# Worked steps in binder design: a two-helix minibinder on a PilZ domain protein

The target is a PilZ domain-containing protein from Rhodospirillales; PilZ domains are best known as sensors of the bacterial messenger cyclic di-GMP.

Target sequence: MATQEIARNVEQAASGTQEVSSNIIQVTDVSGQSGEAAAQQLEAAEQVKSGIDHMNERLLEIIRDSQDPEYSTRHAMGQRVSVTVGGVVKETTLHFLSMGGGVVLDRGLDVTEGDAFTIDLPDLGPYQASIVAKTEDHTHARLDMDDAEAERLMAFIRALA

Starting binder, 67 residues: SKEELKELLKENKKLKKFAKKKYRKYMKELRKMGGKGKKEQKQARKQHKIFMKQFRQIKEIIVFLMI

The two are predicted to dock like this:
Amino acid sequence: MATQEIARNVEQAASGTQEVSSNIIQVTDVSGQSGEAAAQQLEAAEQVKSGIDHMNERLLEIIRDSQDPEYSTRHAMGQRVSVTVGGVVKETTLHFLSMGGGVVLDRGLDVTEGDAFTIDLPDLGPYQASIVAKTEDHTHARLDMDDAEAERLMAFIRALA
Amino acid sequence: SKEELKELLKENKKLKKFAKKKYRKYMKELRKMGGKGKKEQKQARKQHKIFMKQFRQIKEIIVFLMI
């Protein structure tokens, strides 16, 4: 299961690189002003593509070098869950959960990085968590687990396979 | 490592800024051509959207690996 998830992440990164390659602006019309501007943009696009390729290669190396890929691998969930933020219960989608306690939720929870909250995980019950980051796509959090909670999470995720 | 991930996040932001600057400059030059630059403008917009999607996806992956 973890190997399959890592392969999917690598394939996703490689696919992104191929999409960029296939869409490089071609210089086909060379009227004076148009030709110079197109050449400059081609050079810029090649520099951008090269930088993206470099970042994807480094990400692939980090993923490959993980000592416990299952521990850091995200498991797709897609279930509606309850979270409690400052005593207020809100509903959100649990997009991903990792064995290491990584949690990916909807945007729009009206939270700030570092905020503490409780999440009611399916079949596991309530866990304490804190907001790590907000991206354009998701809210990212980490579970704050004791050893017993961590054991139950690991067992739950392994049973999903 | 976390240090590598933080460095990648910074690199992603810098490259995104560079890409935006070059795109805006190119679009300005194309608009000077009046109606003649329409095909090139469409192609440039498509490529720009692809680059922005890549920066978004890279950031998403970096943040996932940090949690």

Every structure here, and every gain, loss or tie, is a computed estimate rather than a laboratory measurement, and whether any of these designs really binds is unknown.

In the starting model, two binder helices lie against the target. Helix 1 runs a mostly greasy face, including Leu8, Leu15, Phe18 and Tyr26, along target helix residues from Ile62 back to Ala37. Helix 2 touches the target's helices through Ile50, Phe51 and Phe55. Its far end reaches strands and loops, where Glu60 hydrogen-bonds to target Thr135, His138 and His140, Phe64 meets Arg74 and Val104, and the terminal Ile67 lies against Gly102, Val132 and His140.

Each step changes the parent sequence, meaning the best design so far. A mutation is carried forward only if the prediction improves.

1. Where does the variant with Lys59→Tyr, Val63→Ala and Phe64→Trp, all in helix 2, land relative to the parent sequence? Prediction: above it, so all three mutations are kept. Lys59 has no lasting contact, while Tyr59 touches target Thr135 and hydrogen-bonds to the backbone of Lys134. Ala63 keeps only His140 of Val63's three neighbors. Trp64 adds Ile6, Ser98, Gly102 and His140 to Phe64's contacts, plus a hydrogen bond to the backbone of Ser72. The larger aromatic ring probably helps, but the three changes are not separated here.

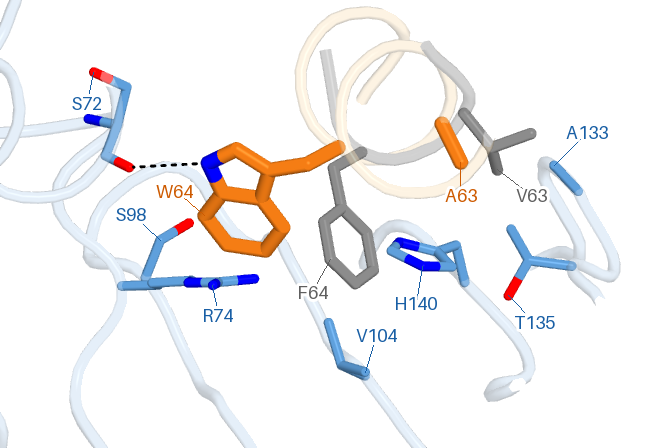
Phe64→Trp and Val63→Ala near target residues Ser72, Arg74, Val104 and His140, with old side chains gray, new ones orange and the target's blue. Only one of the repeated predictions is pictured each time, with dashes for its possible hydrogen bonds; the text counts only contacts that most of the models share.

2. If we swap in Glu40→Pro, at the start of helix 2, does the binder hold the target any differently? Prediction: not really, and the parent sequence stands. Glu40 has no lasting contact, whereas Pro40 touches target Val27. Elsewhere, binder Glu11 loses its hydrogen bond to target His54. A position that contributes little to begin with plausibly has little to lose.

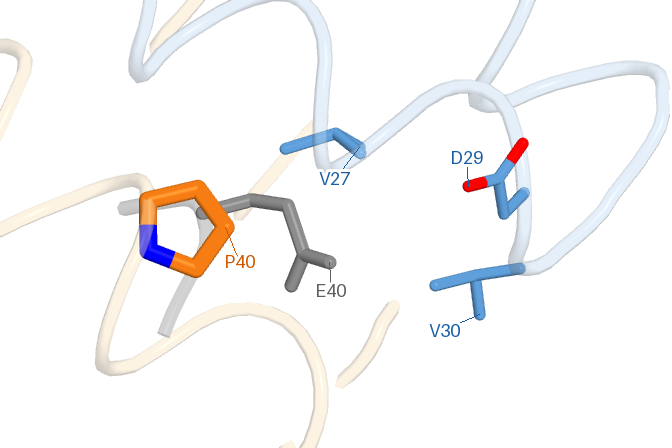
Glu40→Pro, with target residues Val27, Asp29 and Val30.

3. Following Ala19→Thr in helix 1, how does the binder compare with the parent sequence? Prediction: it binds comparably, so Ala19 stays. Both side chains rest against target Val48. Thr19 is slightly larger and more polar but finds no new partner, which fits the unchanged result.

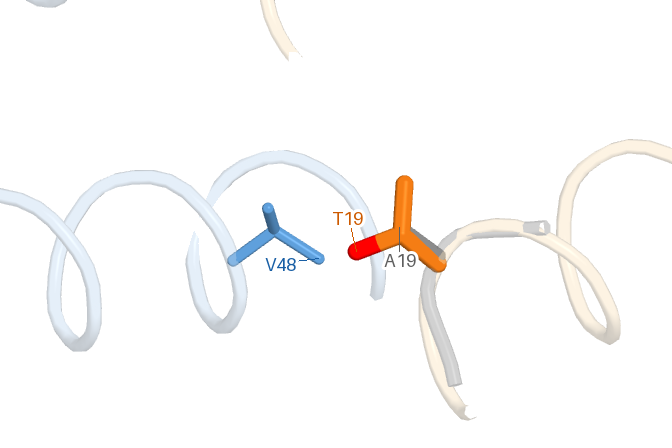
Ala19→Thr beside target residue Val48.

4. Could Ile58→Thr and Tyr59→Leu in helix 2, with Ile67→Gln at the chain's end, cost the binder some of its grip? Prediction: no, the grip stays as before, and none is adopted. Thr58 makes only slight contact with target Asn56 and Leu59, where Ile58 sits firmly on Met55 and Leu59. Leu59 in the binder keeps Thr135 but loses the hydrogen bond to Lys134. Gln67 loses contact with Val132 but gains side-chain hydrogen bonds to the backbones of Val103 and Ala141. These gains may offset the losses, though the group cannot show it.

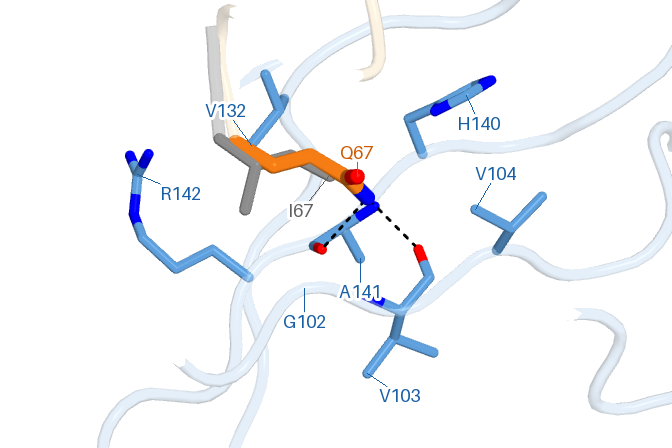
Ile67→Gln among target residues Gly102, Val103, His140, Ala141 and Arg142.

5. Where does the helix 1 variant Glu4→Asn, Leu8→Tyr and Lys16→Val land? Prediction: on par with the parent sequence, which is retained. Glu4 touches target Ile62, but Asn4 does not. Tyr8 keeps Met55 and Arg58 and exchanges Leu59 for Ile62. Val16 cannot carry the charge that pairs Lys16 with target Glu136. The contacts suggest a loss, so they do not explain the tie.

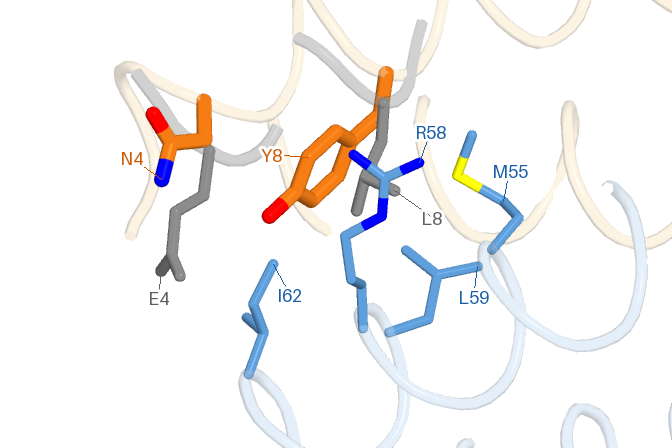
Leu8→Tyr and Glu4→Asn, with target residues Met55, Arg58, Leu59 and Ile62.

6. If we swap in Tyr59→Glu and Ile61→Asn, both in helix 2, does the binder hold on any differently? Prediction: yes, it holds on better, and both mutations are carried forward. Glu59 still touches target Thr135 and now hydrogen-bonds to the backbone of Glu136, despite lying near that residue's like charge. Asn61 gives up Asn9, Val10 and Leu59 for Ile6 alone. The contacts are mixed and do not clearly account for the gain, nor can it be assigned to either mutation.

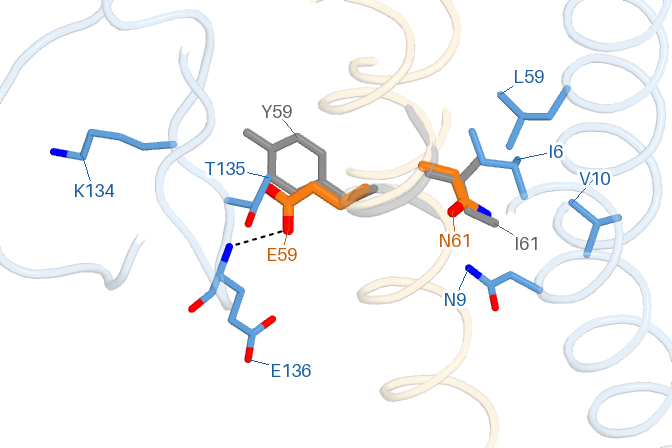
Tyr59→Glu and Ile61→Asn, with target residues Ile6, Asn9, Leu59, Thr135 and Glu136.

7. Following Lys46→Tyr and Gln47→Asp in helix 2, plus Ile67→Asp at the end, how does the binder compare with the parent sequence? Prediction: it binds worse, so all three are dropped. Lys46 forms a salt bridge with target Glu19; Tyr46 replaces it with a hydrogen bond and direct contact. Asp47 keeps Val20 and adds Asn23. Asp67 retains only faint contact with Val132 and Arg142, losing Ile67's hold on Gly102 and Ala141 and its backbone hydrogen bond to Arg142. Lost contact at the end may contribute, but the mutations are not tested apart.

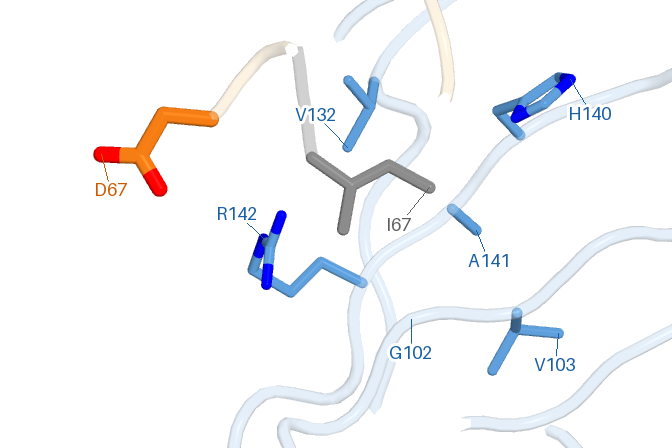
Ile67→Asp, with target residues Gly102, Val132, His140, Ala141 and Arg142.

8. Could Ile50→Tyr and Ala63→Leu, both in helix 2, cost the binder some of its grip? Prediction: yes, the grip loosens, and the parent sequence stays. Tyr50 trades target Glu19 for Gly16 and Thr17 and gains hydrogen bonds to the backbones of Ala13 and Thr17. Leu63 adds Ala133 to His140. Meanwhile Glu59 loses its hydrogen bond to Glu136. Two larger side chains may fit less comfortably, but the direct contacts alone do not explain the decline.

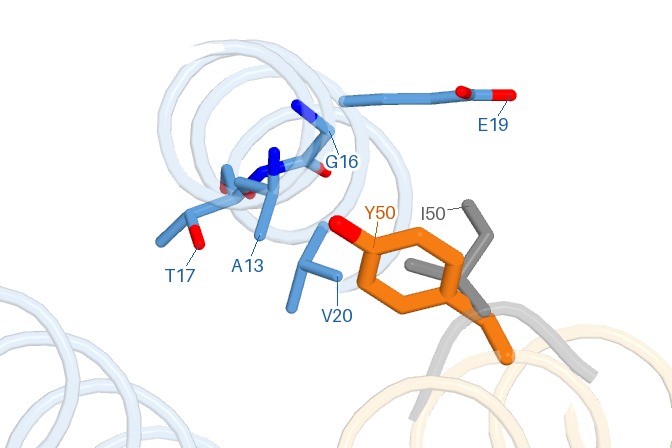
Ile50→Tyr, with target residues Ala13, Gly16, Thr17, Glu19 and Val20.

9. Where does Asn61→Trp, in helix 2, land relative to the parent sequence? Prediction: above it, and Trp61 is carried forward. Asn61 reaches only target Ile6. Trp61 instead lies against Asn9, Gln12, Ala13, Ile63 and Arg74. With a single mutation, the gain belongs to this change, and the broad aromatic side chain's wider coverage is the likely reason.

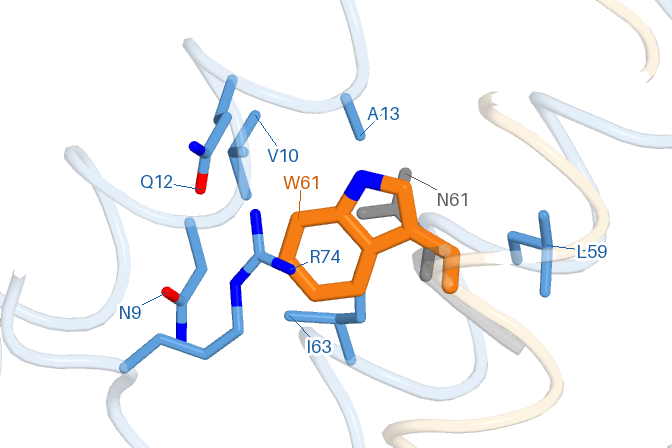
Asn61→Trp, with target residues Asn9, Gln12, Ala13, Ile63 and Arg74.

10. If we swap in Leu65→Ile, near the end of helix 2, does the binder hold on any differently? Prediction: not really, so Leu65 remains. Either residue rests against target Ile63. The two are equally greasy and the same size, which plausibly makes them interchangeable here.

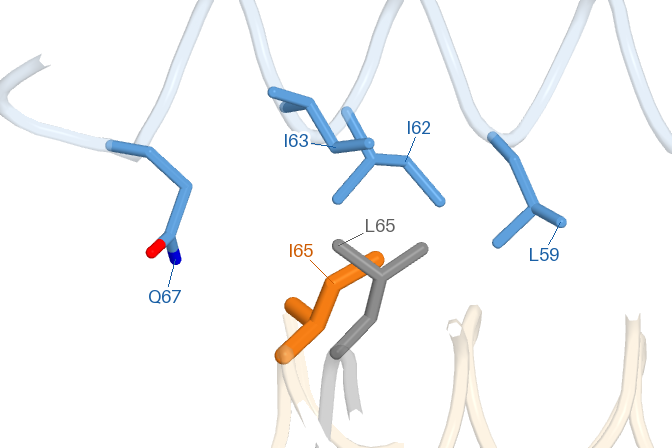
Leu65→Ile, with target residues Leu59, Ile62, Ile63 and Gln67.

11. Following Ala63→Arg in helix 2, how does the binder compare with the parent sequence? Prediction: it binds worse, and Ala63 is kept. Ala63 touches only target His140, while Arg63 also reaches Ala133 and Thr135. More contact does not bring a better prediction. The added length or positive charge may be unwelcome, but the contacts do not say which.

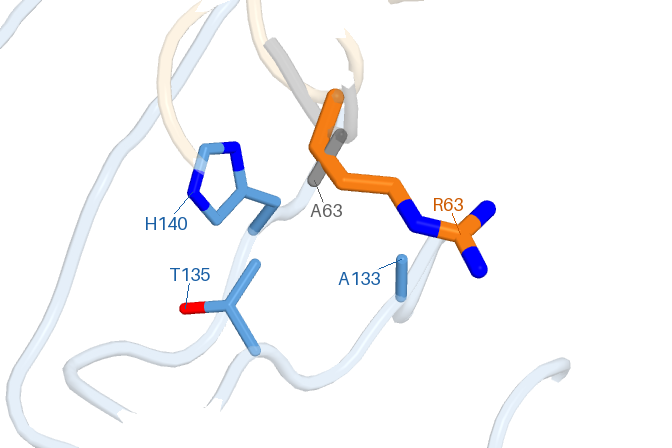
Ala63→Arg, with target residues Ala133, Thr135 and His140.

12. Could Gln47→Ile, Glu59→Lys and Trp61→Ile, all in helix 2, cost the binder some of its grip? Prediction: yes, the grip loosens, and none is kept. Ile47 leaves target Ile25 for Val20 and Asn23. Lys59 exchanges a hydrogen bond to Glu136 for a salt bridge with it. Ile61 touches Ile6, Asn9 and Leu59 but loses Gln12, Ala13, Ile63 and Arg74. The smaller side chain at 61 may be part of the cost, though the grouping leaves this open.

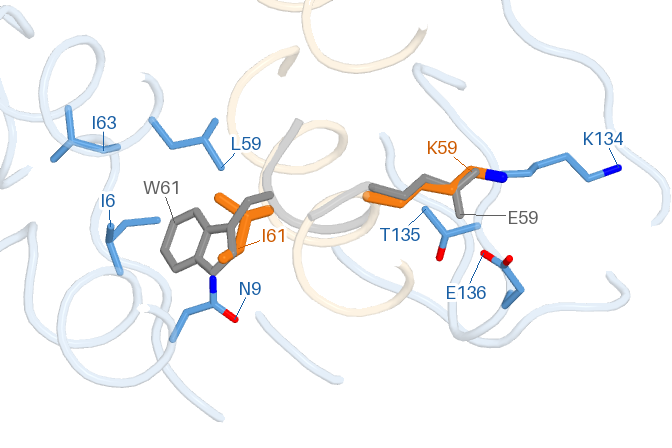
Trp61→Ile and Glu59→Lys, with target residues Ile6, Asn9, Ile63, Arg74's neighbor region omitted, and Glu136.

13. Where does the variant with Lys22→Ser in helix 1, Trp61→Asp in helix 2 and Ile67→Ser at the end land? Prediction: on par with the parent sequence, which stays unchanged. Ser22 has only light contact with target Gln41 and Ala44. Asp61 swaps Trp61's broad contact for Ile6 and a hydrogen bond to Asn9. Ser67 merely grazes the residues that Ile67 holds, and the backbone hydrogen bond to Arg142 goes. So much lost contact without a predicted penalty is not explained by the contacts.

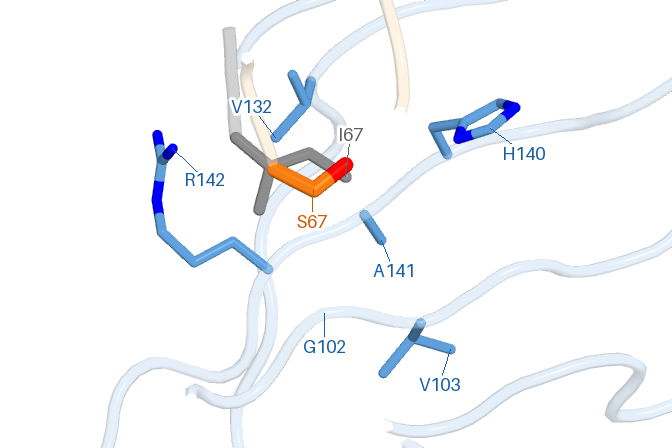
Ile67→Ser, with target residues Gly102, Val132, His140, Ala141 and Arg142.

14. If we swap in Tyr26→Val in helix 1 and Ile50→Pro in helix 2, does the binder hold on any differently? Prediction: not really, and neither is adopted. Val26 keeps target Ala37 and Gln41 and exchanges Ala38 for Gln40. Pro50 keeps Val20 but loses Glu19 and Asn23. Enough greasy contact may survive at both positions to preserve the result.

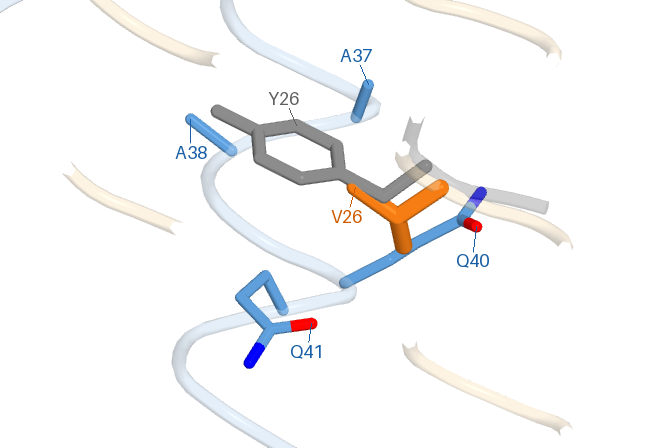
Tyr26→Val, with target residues Ala37, Ala38, Gln40 and Gln41.

15. Following Phe18→Leu in helix 1 and Ile58→Tyr in helix 2, how does the binder compare with the parent sequence? Prediction: it binds far worse, so both are rejected. Leu18 keeps target Val48 but loses Ala44 and Gln47, and nearby Leu15 and Ala19 also lose Val48. Tyr58 gains Ala13, Ile52 and a hydrogen bond to Asn56. Thinner packing around the smaller Leu18 may matter, but the pair does not isolate it.

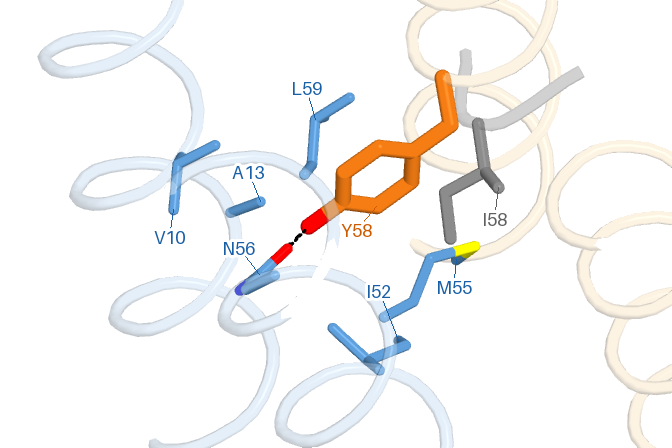
Ile58→Tyr, with target residues Ala13, Ile52, Met55, Asn56 and Leu59.

16. Could Trp64→Phe, in helix 2, cost the binder some of its grip? Prediction: yes, the grip loosens, and Trp64 stays. Phe64 still lies against target Ser72, Arg74, Ser98, Gly102 and Val104. What disappears is the side-chain hydrogen bond to the backbone of Ser72. Phe has no polar group to make it, a likely reason for the decline.

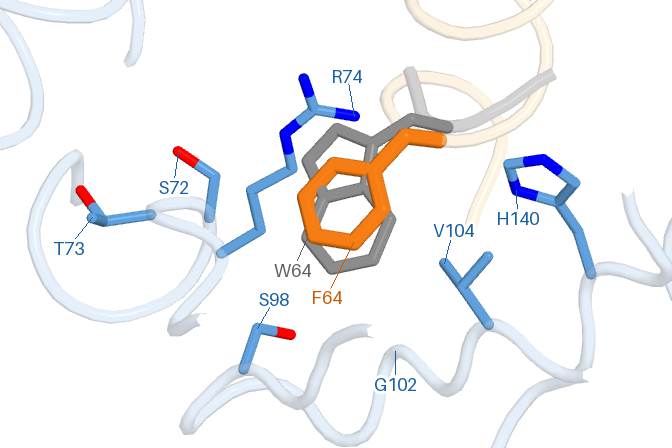
Trp64→Phe, with target residues Ser72, Arg74, Ser98, Gly102 and Val104.

17. Where does Glu60→Leu, in helix 2, land relative to the parent sequence? Prediction: far below it, so Glu60 is retained. Glu60 hydrogen-bonds to target Thr135, His138 and His140, even with Asp137's like charge nearby. Leu60 makes no lasting contact, and binder Arg56 loses its salt bridge with Asp137. A greasy side chain cannot replace those polar interactions, which probably explains much of the loss.

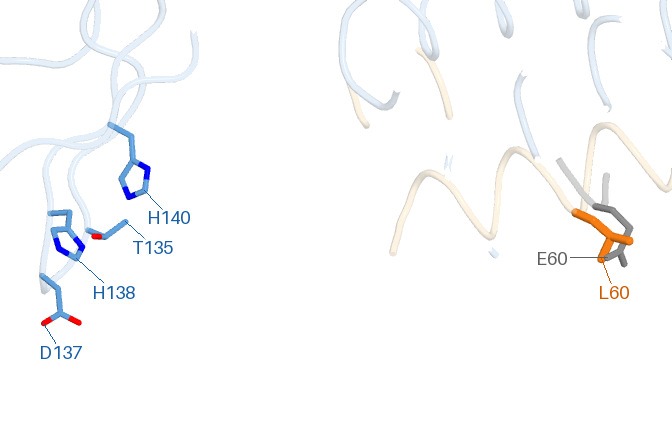
Glu60→Leu, with target residues Thr135, Asp137, His138 and His140.

18. If we swap in Glu59→Thr and Ala63→Asp, both in helix 2, does the binder hold on any differently? Prediction: yes, it loses hold by a wide margin, and the parent sequence stands. Thr59 loses target Thr135 and the hydrogen bond to Glu136. Asp63 loses Ala63's contact with His140. The vanished contacts fit the large drop, but its division between the two mutations is unknown.

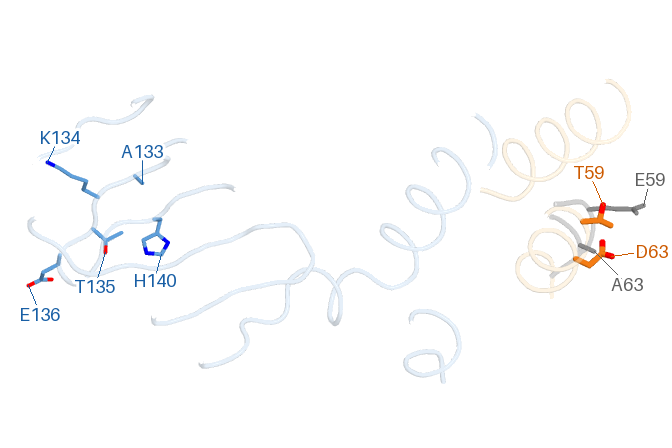
Ala63→Asp and Glu59→Thr, with target residues Ala133, Thr135, Glu136 and His140.

19. Following Trp64→Tyr in helix 2, how does the binder compare with the parent sequence? Prediction: it binds far worse, and Trp64 remains. Tyr64 keeps the hydrogen bond to the backbone of Ser72 and contact with Arg74, but loses Ser98, Gly102 and Val104. The smaller aromatic side chain probably covers too little here, even with its polar group.

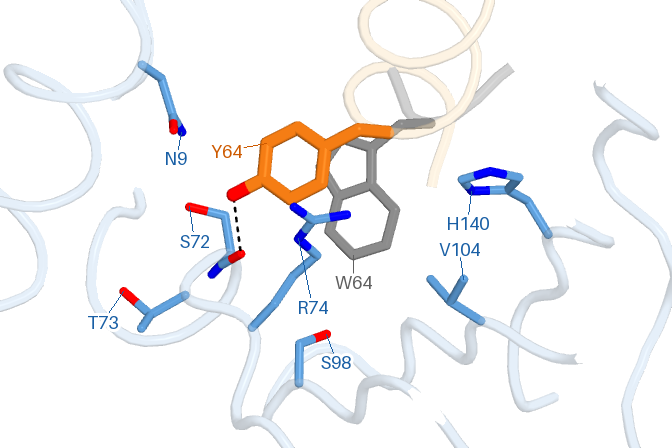
Trp64→Tyr, with target residues Ser72, Arg74, Ser98, Val104 and His140.

The overall best is the parent sequence left standing after the last step. It differs from the start by Lys59→Glu, Ile61→Trp, Val63→Ala and Phe64→Trp, and is predicted to bind far better than the starting design.

Final sequence: SKEELKELLKENKKLKKFAKKKYRKYMKELRKMGGKGKKEQKQARKQHKIFMKQFRQIEEWIAWLMI

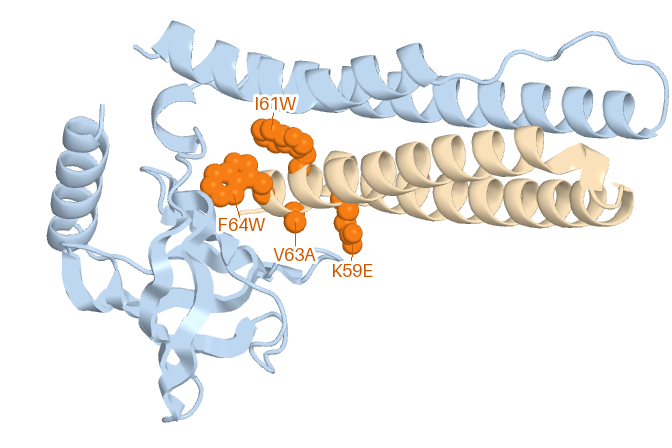
The whole final complex, with the target pale blue, the binder pale orange and the side chains that differ from the start shown as orange spheres.

What does this target want from a binder? The predictions most clearly favor Trp at 64, where a large aromatic surface meets target Arg74, Ser98, Gly102 and Val104 while a polar group bonds to the backbone of Ser72. Phe keeps the surface without the bond, Tyr the bond without most of the surface, and both are predicted to be worse. They also favor an acidic, hydrogen-bonding Glu at 60, facing Thr135, His138 and His140; a greasy Leu there is best avoided.

At 61, Trp is favored over Asn, although Asp is tolerated when combined with two other changes, so the preference is not absolute. At 63, small Ala looks safest: Arg is worse alone, while Leu and Asp appear only in losing groups. Glu at 59 belongs to the best design, but its own contribution is never isolated.

Along helix 1, the modelled interface relies on greasy contact with target Ala44, Val48 and Met55. Phe18 deserves caution because its change to Leu appears in a much weaker pair. Single changes at 19, 40 and 65 make little predicted difference. At the chain's end, Gln and Ser appear in neutral groups and Asp in a losing one, so a negative charge at 67 is a doubtful choice rather than a proven fault. Across the interface, the predictions favor matched shape and polarity over simply adding contacts.